# A nanobody against a SiaC family protein

A glutamine stands on a helical face of the target, a SiaC family regulatory phosphoprotein domain-containing protein from Pseudomonadota. Around it lie leucines, arginines and glutamates, and this mixed surface is where the binder, a nanobody, sits. Every structure here is a model, and every statement about binding rests on prediction rather than measurement.

Target sequence: MTDIYIPATSDTPEINFKFSSNTLSMSGEAYPENGVEFFRPILRQLQSHLTSLNGDAIEFNFQLTYFNSVSTKIFFSMFELLNEYAKAHPNCVLLNWHHDEDDDTILELGQDIQEDFTWIDFNAVVLA

Starting nanobody: EVQLVESGGGLVQAGGSLRLSCVASGITISNELMAWYRQPPGNERDWVATIWPGSTSAADSVKGRFTVSRDNAKNTLYLQMNSLEPEDTATYYCWDNLYLIWGQGTLVTVSS

Predicted structure:
Amino acid sequence: MTDIYIPATSDTPEINFKFSSNTLSMSGEAYPENGVEFFRPILRQLQSHLTSLNGDAIEFNFQLTYFNSVSTKIFFSMFELLNEYAKAHPNCVLLNWHHDEDDDTILELGQDIQEDFTWIDFNAVVLA
Amino acid sequence: EVQLVESGGGLVQAGGSLRLSCVASGITISNELMAWYRQPPGNERDWVATIWPGSTSAADSVKGRFTVSRDNAKNTLYLQMNSLEPEDTATYYCWDNLYLIWGQGTLVTVSS
């Protein structure tokens, strides 16, 4: 599977999905006008990559500082894929959830994700 | 246009069986993460079962009674429901995770 790199814009995040090393990251802000259209190709490639793996470890670095409700739905779809992979391959998915120490909203969403996607290993990381 | 269309619902006696179908158009479902949900009357939509390549899972309340499967040649997702109970009465929905879409639902009524 070919690695994906999409540079950040004013309303879309940087996407750095290194499928070759199973190190995935999103950073910046996410409030695209058509979030489903922006993210669907990325979701499709993630889904395809995960179906090709056999227990390889995956690290996902979530480093967004702002995102809208449409983007949140898409993040839940990404984590659904990762959680299903982790069900089949326990302890093979690490989610590093980056948040500002003073941003209760981002941290609270991370806690909701931890509660919903119980097969994913969750690590809260304070932004430096 | 991407669509999911459920069928196969109806009235069935407790202890009976039904097979629900979800026909997909506009996409090929062989590699999709797909799921069945159900909404009992007056309640929220509950997860029932999930399928994706090489794996299936089901809610504890239906495990052993319901089986999700897919027929790639017909581009169709199935839910085989056995040993039905009145508590299984609900509208059943098909879901595609990639496209974030639901079908219109098919009603299953289980009478005692």

Residues are numbered sequentially along each chain, without an antibody numbering scheme. Each design is one edit to the template, meaning the best design so far, and is compared with it. Edits always refer to the binder.

## CDR1 and CDR2 around Gln47 and Glu84

What does E32H do in CDR1?

Result: Computed binding stays about level, and the template stands. The binder's Glu32 only grazes the target's Gln47, as does histidine. Elsewhere, the binder's Tyr37, Trp95 and Asn97 gain hydrogen bonds to the target's Glu80, while bonds from Asn97 to the target's Ser77 and from the binder's Tyr99 to the target's Arg44 are lost.

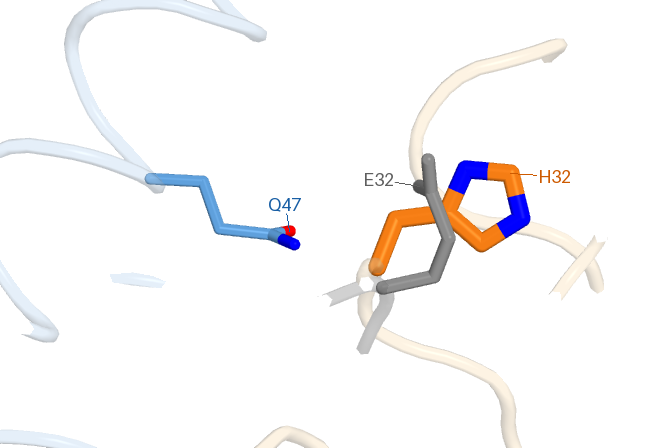
E32H beside the target's Gln47, with the old side chain gray, the new one orange and target residues blue. These views use one predicted model apiece and draw its polar contacts as dashes; some don't hold up in repeat predictions, and the text doesn't count them.

How does the neighbouring edit L33Q fare?

Result: Predicted affinity decreases sharply, and the edit is dropped. The binder's Leu33 rests against the target's Glu80, Leu81 and Glu84, and its backbone hydrogen-bonds to Gln47. With glutamine, the model cannot place the binder reliably. A polar amide is probably a poor partner for Leu81 and the carbon stems of the glutamates.

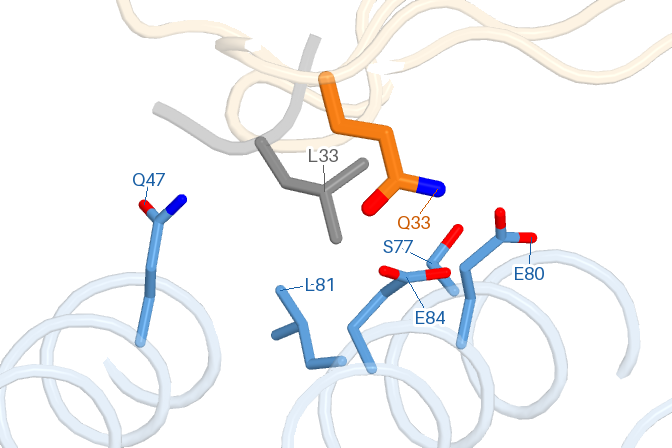
L33Q with the target's Gln47, Ser77, Glu80, Leu81 and Glu84.

What follows from W52Y in CDR2?

Result: The design scores far below the template and is set aside. The binder's Trp52 covers the target's Gln47, Leu50, Thr51, Leu81 and Glu84, whereas the tyrosine version finds no dependable position. Tyrosine is still aromatic, so the trouble may be its hydroxyl, which is costly to bury among leucines.

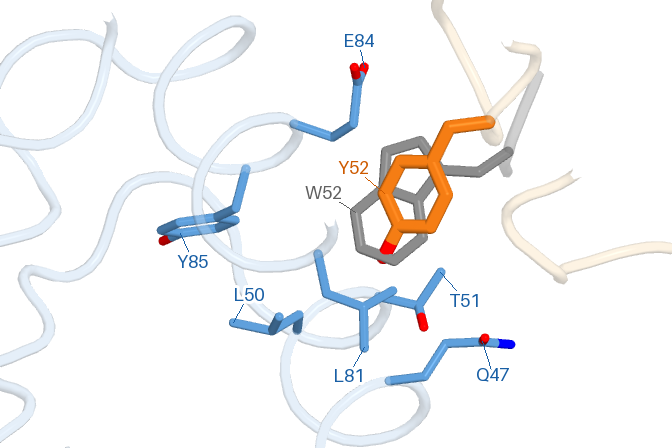
W52Y with the target's Gln47, Leu50, Thr51, Leu81, Glu84 and Tyr85.

What is the effect of S55Q in the same loop?

Result: Predicted affinity is essentially unchanged, so serine stays. The binder's Ser55 hardly reaches the target's Glu84, while the longer glutamine hydrogen-bonds to both its side chain and its backbone. Such bonds may do little more than replace those made with water.

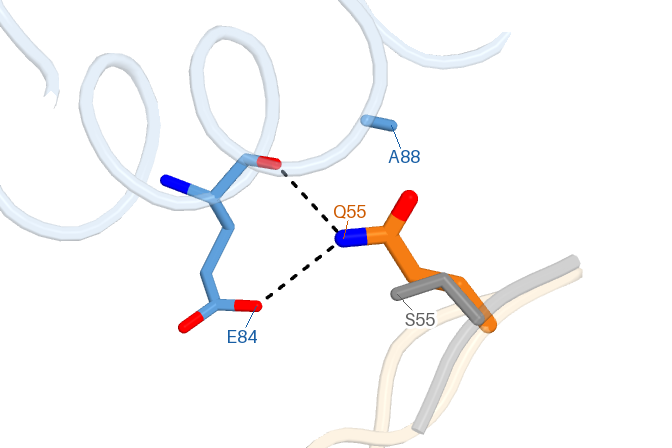
S55Q with the target's Glu84 and Ala88.

What happens with T50E?

Result: This design is expected to be a much weaker binder and goes no further. The binder's Thr50 leans on the target's Glu84, and with glutamate the placement becomes uncertain. A longer, negative side chain beside Glu84 plausibly brings both crowding and repulsion.

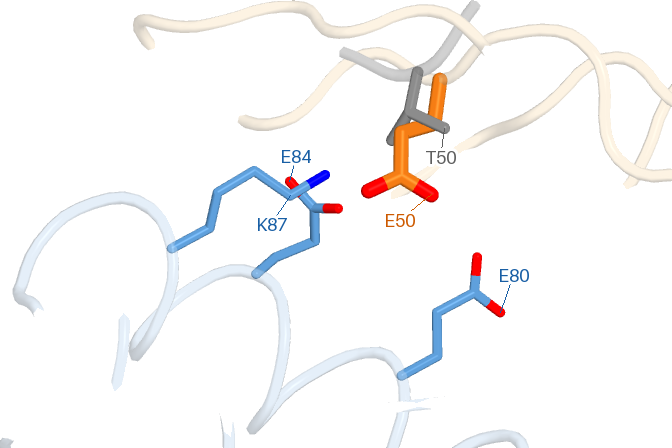
T50E with the target's Glu80, Glu84 and Lys87.

## CDR3 beside Ile74 and Ser77

How does L100M compare?

Result: The modelled interaction gets stronger, and this design becomes the template. The binder's Leu100 only brushes the target's Val36, Ile74 and Ser77, but methionine settles against them. Its long, unbranched side chain seems able to reach a surface that leucine falls short of.

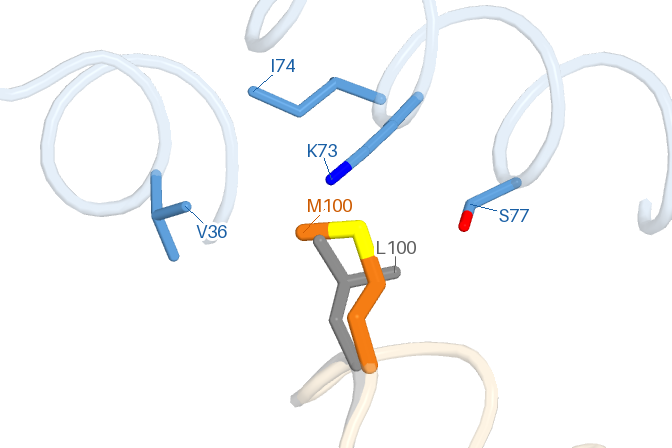
L100M with the target's Val36, Lys73, Ile74 and Ser77.

What does M100H do at the same position?

Result: Computed binding goes down steeply, so methionine remains. Histidine gives up the packing against the target's Val36 and Ile74 and keeps just a faint contact with Ser77. The binder's Asn97 also stops resting on the target's Glu80. A rigid ring may be unable to follow this surface as a flexible chain can.

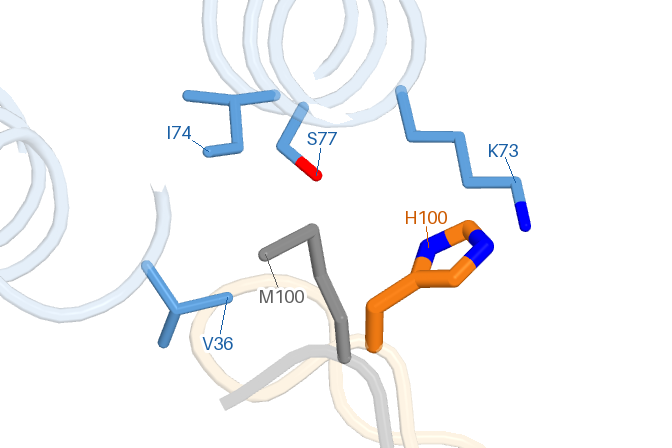
M100H with the target's Val36, Lys73, Ile74 and Ser77.

## CDR2 beside Leu50 and Thr51

What comes of W52F?

Result: Predicted affinity increases, and the edit joins Met100 in the template. Before the edit, the binder's Trp52 lies against the target's Gln47, Leu50 and Leu81. Phenylalanine keeps these and restores the contacts with Thr51 and Glu84 that tryptophan makes in the starting design. The binder's Ser55 gains a hydrogen bond to Glu84, though its Asn97 loses packing against the target's Glu80.

A compact, wholly nonpolar ring appears to suit this patch. Phenylalanine is tyrosine without the hydroxyl, which supports the earlier reading of W52Y, although the two edits are made on different templates.

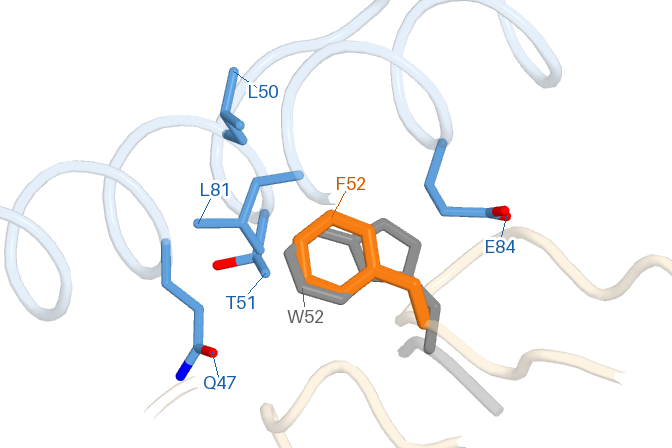
W52F with the target's Gln47, Leu50, Thr51, Leu81 and Glu84.

How does the adjacent edit P53G turn out?

Result: It scores above the template and is carried forward. The binder's Pro53 presses on the target's Thr51, which glycine scarcely meets. The backbone hydrogen bond to the target's Gln47 now comes from the binder's Leu33 instead of Asn31, and the bond from Ser55 to the target's Glu84 disappears. These contacts do not explain the gain; perhaps a freer backbone lets the loop settle more comfortably.

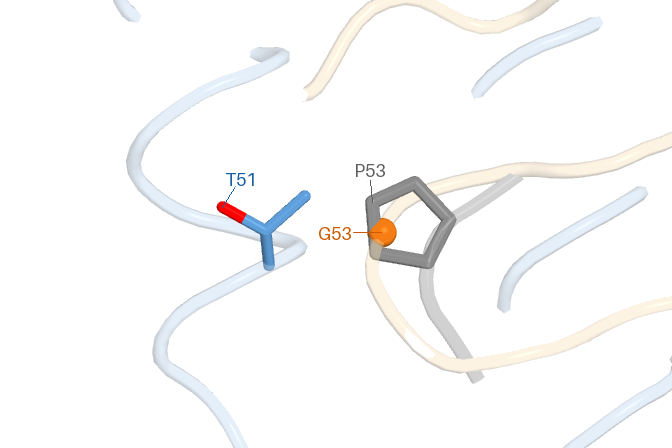
P53G with the target's Thr51.

## The middle of the site and its arginines

What does N97L do in CDR3?

Result: The modelled interaction gets weaker, and asparagine is kept. The binder's Asn97 is hydrogen-bonded to both the side chain and the backbone of the target's Ser77. Leucine loses that bonding and instead lies against Ser77, Glu80 and Leu81, while the binder's Trp95 also comes to rest on Glu80. The added packing apparently cannot make up for well-matched polar contacts.

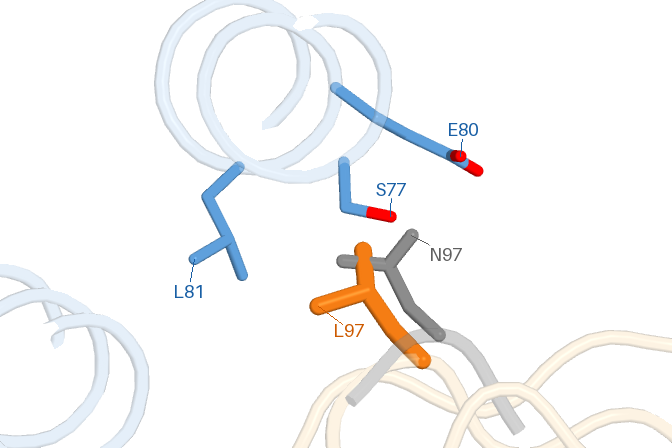
N97L with the target's Ser77, Glu80 and Leu81.

What is the outcome of L98E?

Result: The design scores far below the template and is discarded. The binder's Leu98 nestles against the target's Arg40, Leu43 and Arg44, with a backbone hydrogen bond to Arg40. Glutamate forms a salt bridge with Arg40 and a backbone hydrogen bond with Arg44, but the packing is gone and the binder sits differently. Despite the charges, this spot probably calls for a nonpolar partner for Leu43 and the arginines' carbon chains.

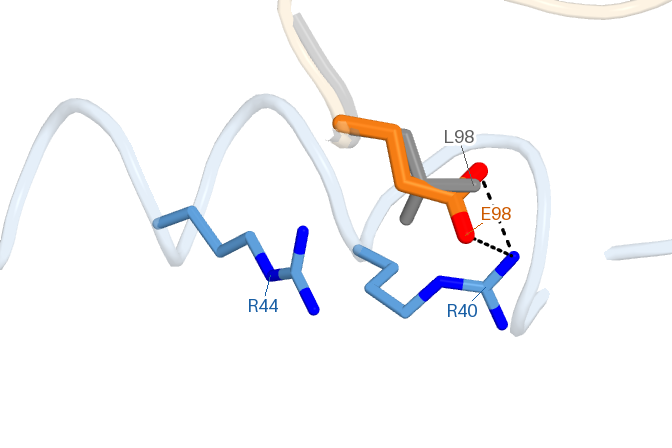
L98E with the target's Arg40 and Arg44, shown with the two models overlaid.

Back in CDR1, how does L33F perform?

Result: It is expected to be a weaker binder, so leucine stays. Phenylalanine keeps leucine's contacts with the target's Glu80, Leu81 and Glu84 and its backbone bond to Gln47. However, the binder's Asn97 loses a hydrogen bond to the target's Ser77, bonding to Gln47 and Glu80 and touching Leu81. The bulkier ring may disturb this neighbour. Together with L33Q, this suggests that size and nonpolar character both matter here.

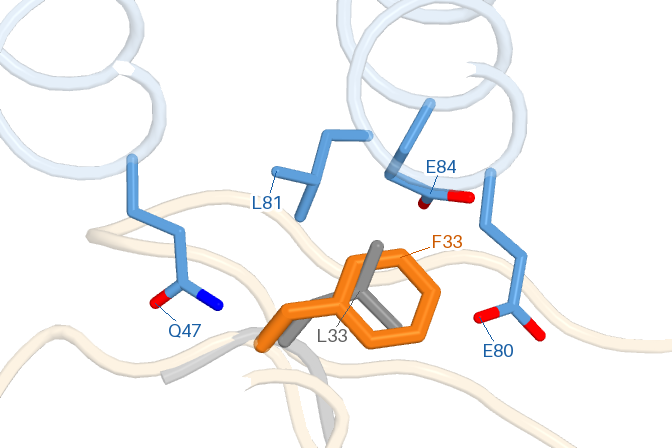
L33F with the target's Gln47, Glu80, Leu81 and Glu84.

What does Y99Q change in CDR3?

Result: Computed binding hardly moves, and the template is unchanged. The binder's Tyr99 lies against the target's Arg40 and hydrogen-bonds to Arg44, while glutamine only skims them. The binder's Asn97 picks up contact with the target's Glu80. The tyrosine's contacts seem to contribute less than their appearance suggests.

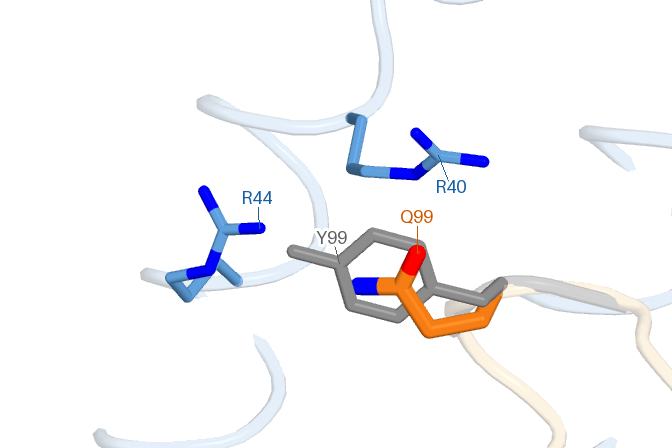
Y99Q with the target's Arg40 and Arg44.

## The flanks, from Glu84 to Arg40

How does S57L in CDR2 fare?

Result: The modelled interaction gets much weaker, and serine is retained. In the template, the binder's Ser57 hydrogen-bonds to the target's Glu84. With leucine, no trustworthy arrangement emerges. The loss could reflect the missing hydroxyl, the extra bulk beside a charged group, or both.

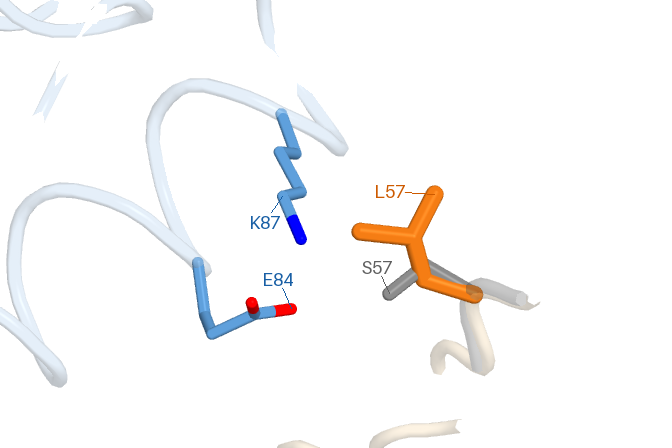
S57L with the target's Glu84 and Lys87, shown with the two models overlaid.

What happens with M100Q in CDR3?

Result: It scores about level with the template, which keeps methionine. The binder's Met100 now lies against the target's Lys73 and Ile74. Glutamine exchanges this packing for a hydrogen bond to Ser77, while the binder's Asn97 loses a bond to that serine and gains contact with the target's Glu80. Set beside leucine and histidine, this suggests that a long, flexible side chain matters more here than a nonpolar one.

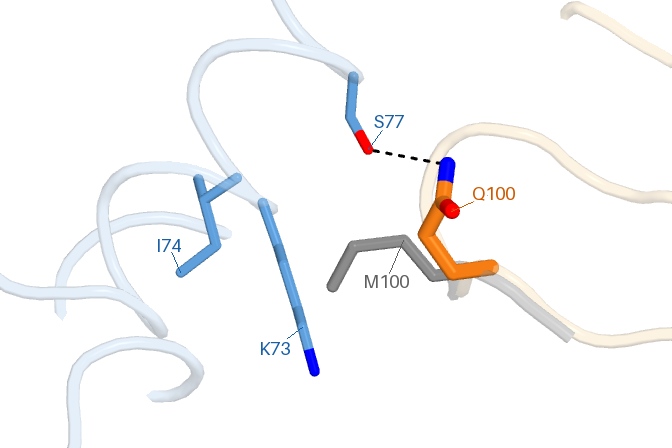
M100Q with the target's Lys73, Ile74 and Ser77.

What is the effect of Y99D?

Result: Predicted affinity stays much the same, and the edit is not adopted. Aspartate replaces tyrosine's packing and hydrogen bond with salt bridges to the target's Arg40 and Arg44, and the binder's Glu32 also pairs with Arg44. The binder's Leu98 trades contact with Arg40 for the target's Gln47, and Asn97 meets the target's Glu80. The charge pairs may only repay the cost of shedding water. As with Y99Q, the position looks tolerant.

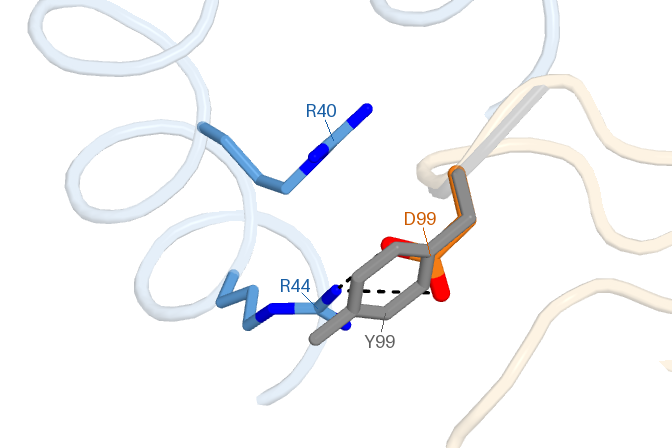
Y99D with the target's Arg40 and Arg44.

How does L98F compare?

Result: The modelled interaction is about as strong as before, and leucine stays. Phenylalanine covers the same target residues, Arg40, Leu43 and Arg44, though without the backbone bond to Arg40. Hydrogen bonds from the binder's Leu33 to the target's Gln47 and from the binder's Tyr99 to Arg44 also vanish. Preserving the nonpolar packing seems to be enough.

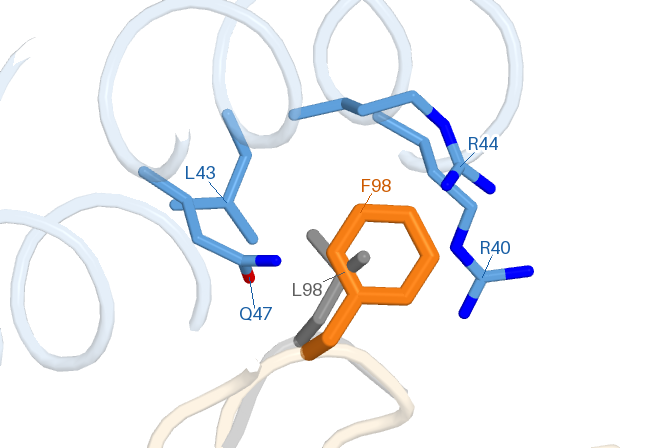
L98F with the target's Arg40, Leu43, Arg44 and Gln47.

And what does L98Q do there?

Result: Computed binding goes down a long way, and the template stands. In place of leucine's fit against the target's Arg40, Leu43 and Arg44, glutamine leaves the binder without a credible docking position. Since neutral glutamine and charged glutamate both fare badly while phenylalanine holds level, the likely cause is lost nonpolar packing.

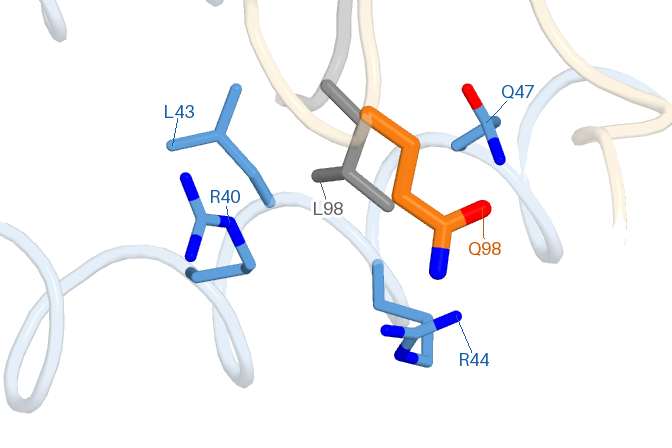
L98Q with the target's Arg40, Leu43, Arg44 and Gln47, shown with the two models overlaid.

## The whole interface

The best design carries L100M, W52F and P53G. It is expected to be a much stronger binder than the starting nanobody, and its interface is modelled with confidence.

Final nanobody: EVQLVESGGGLVQAGGSLRLSCVASGITISNELMAWYRQPPGNERDWVATIFGGSTSAADSVKGRFTVSRDNAKNTLYLQMNSLEPEDTATYYCWDNLYMIWGQGTLVTVSS

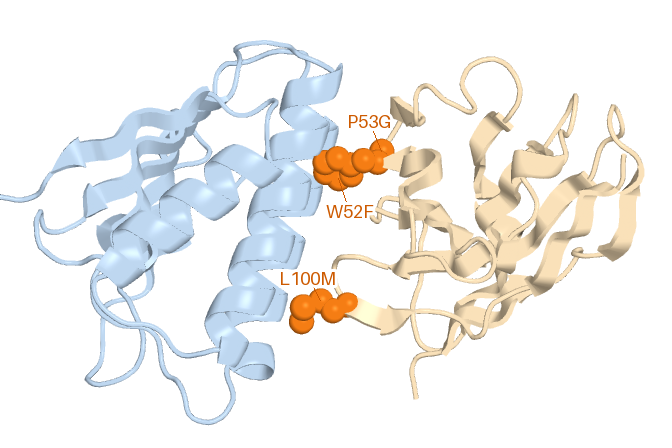
The final complex, with the target pale blue, the binder pale orange and the side chains that differ from the start as orange spheres.

The predictions favor nonpolar side chains at the binder's positions 33, 52 and 98. Leu33 suits the surface around the target's Leu81, Phe52 suits the patch around Leu50 and Leu81, and leucine or phenylalanine at 98 covers Leu43 between the arginines. Around these, they favor keeping the binder's Asn97 bonded to the target's Ser77, and its small Thr50 and Ser57 beside the target's Glu84. Glycine is preferred to proline at binder position 53, and position 100 does best with a long, flexible methionine or glutamine.

The predictions disfavor glutamine or a bulky ring at binder position 33, tyrosine at 52, polar side chains at 98, glutamate at 50, leucine at 57 or 97, and histidine at 100. Positions 32, 55 and 99 tolerate the edits tried, but added hydrogen bonds or salt bridges there bring no clear gain in predicted affinity.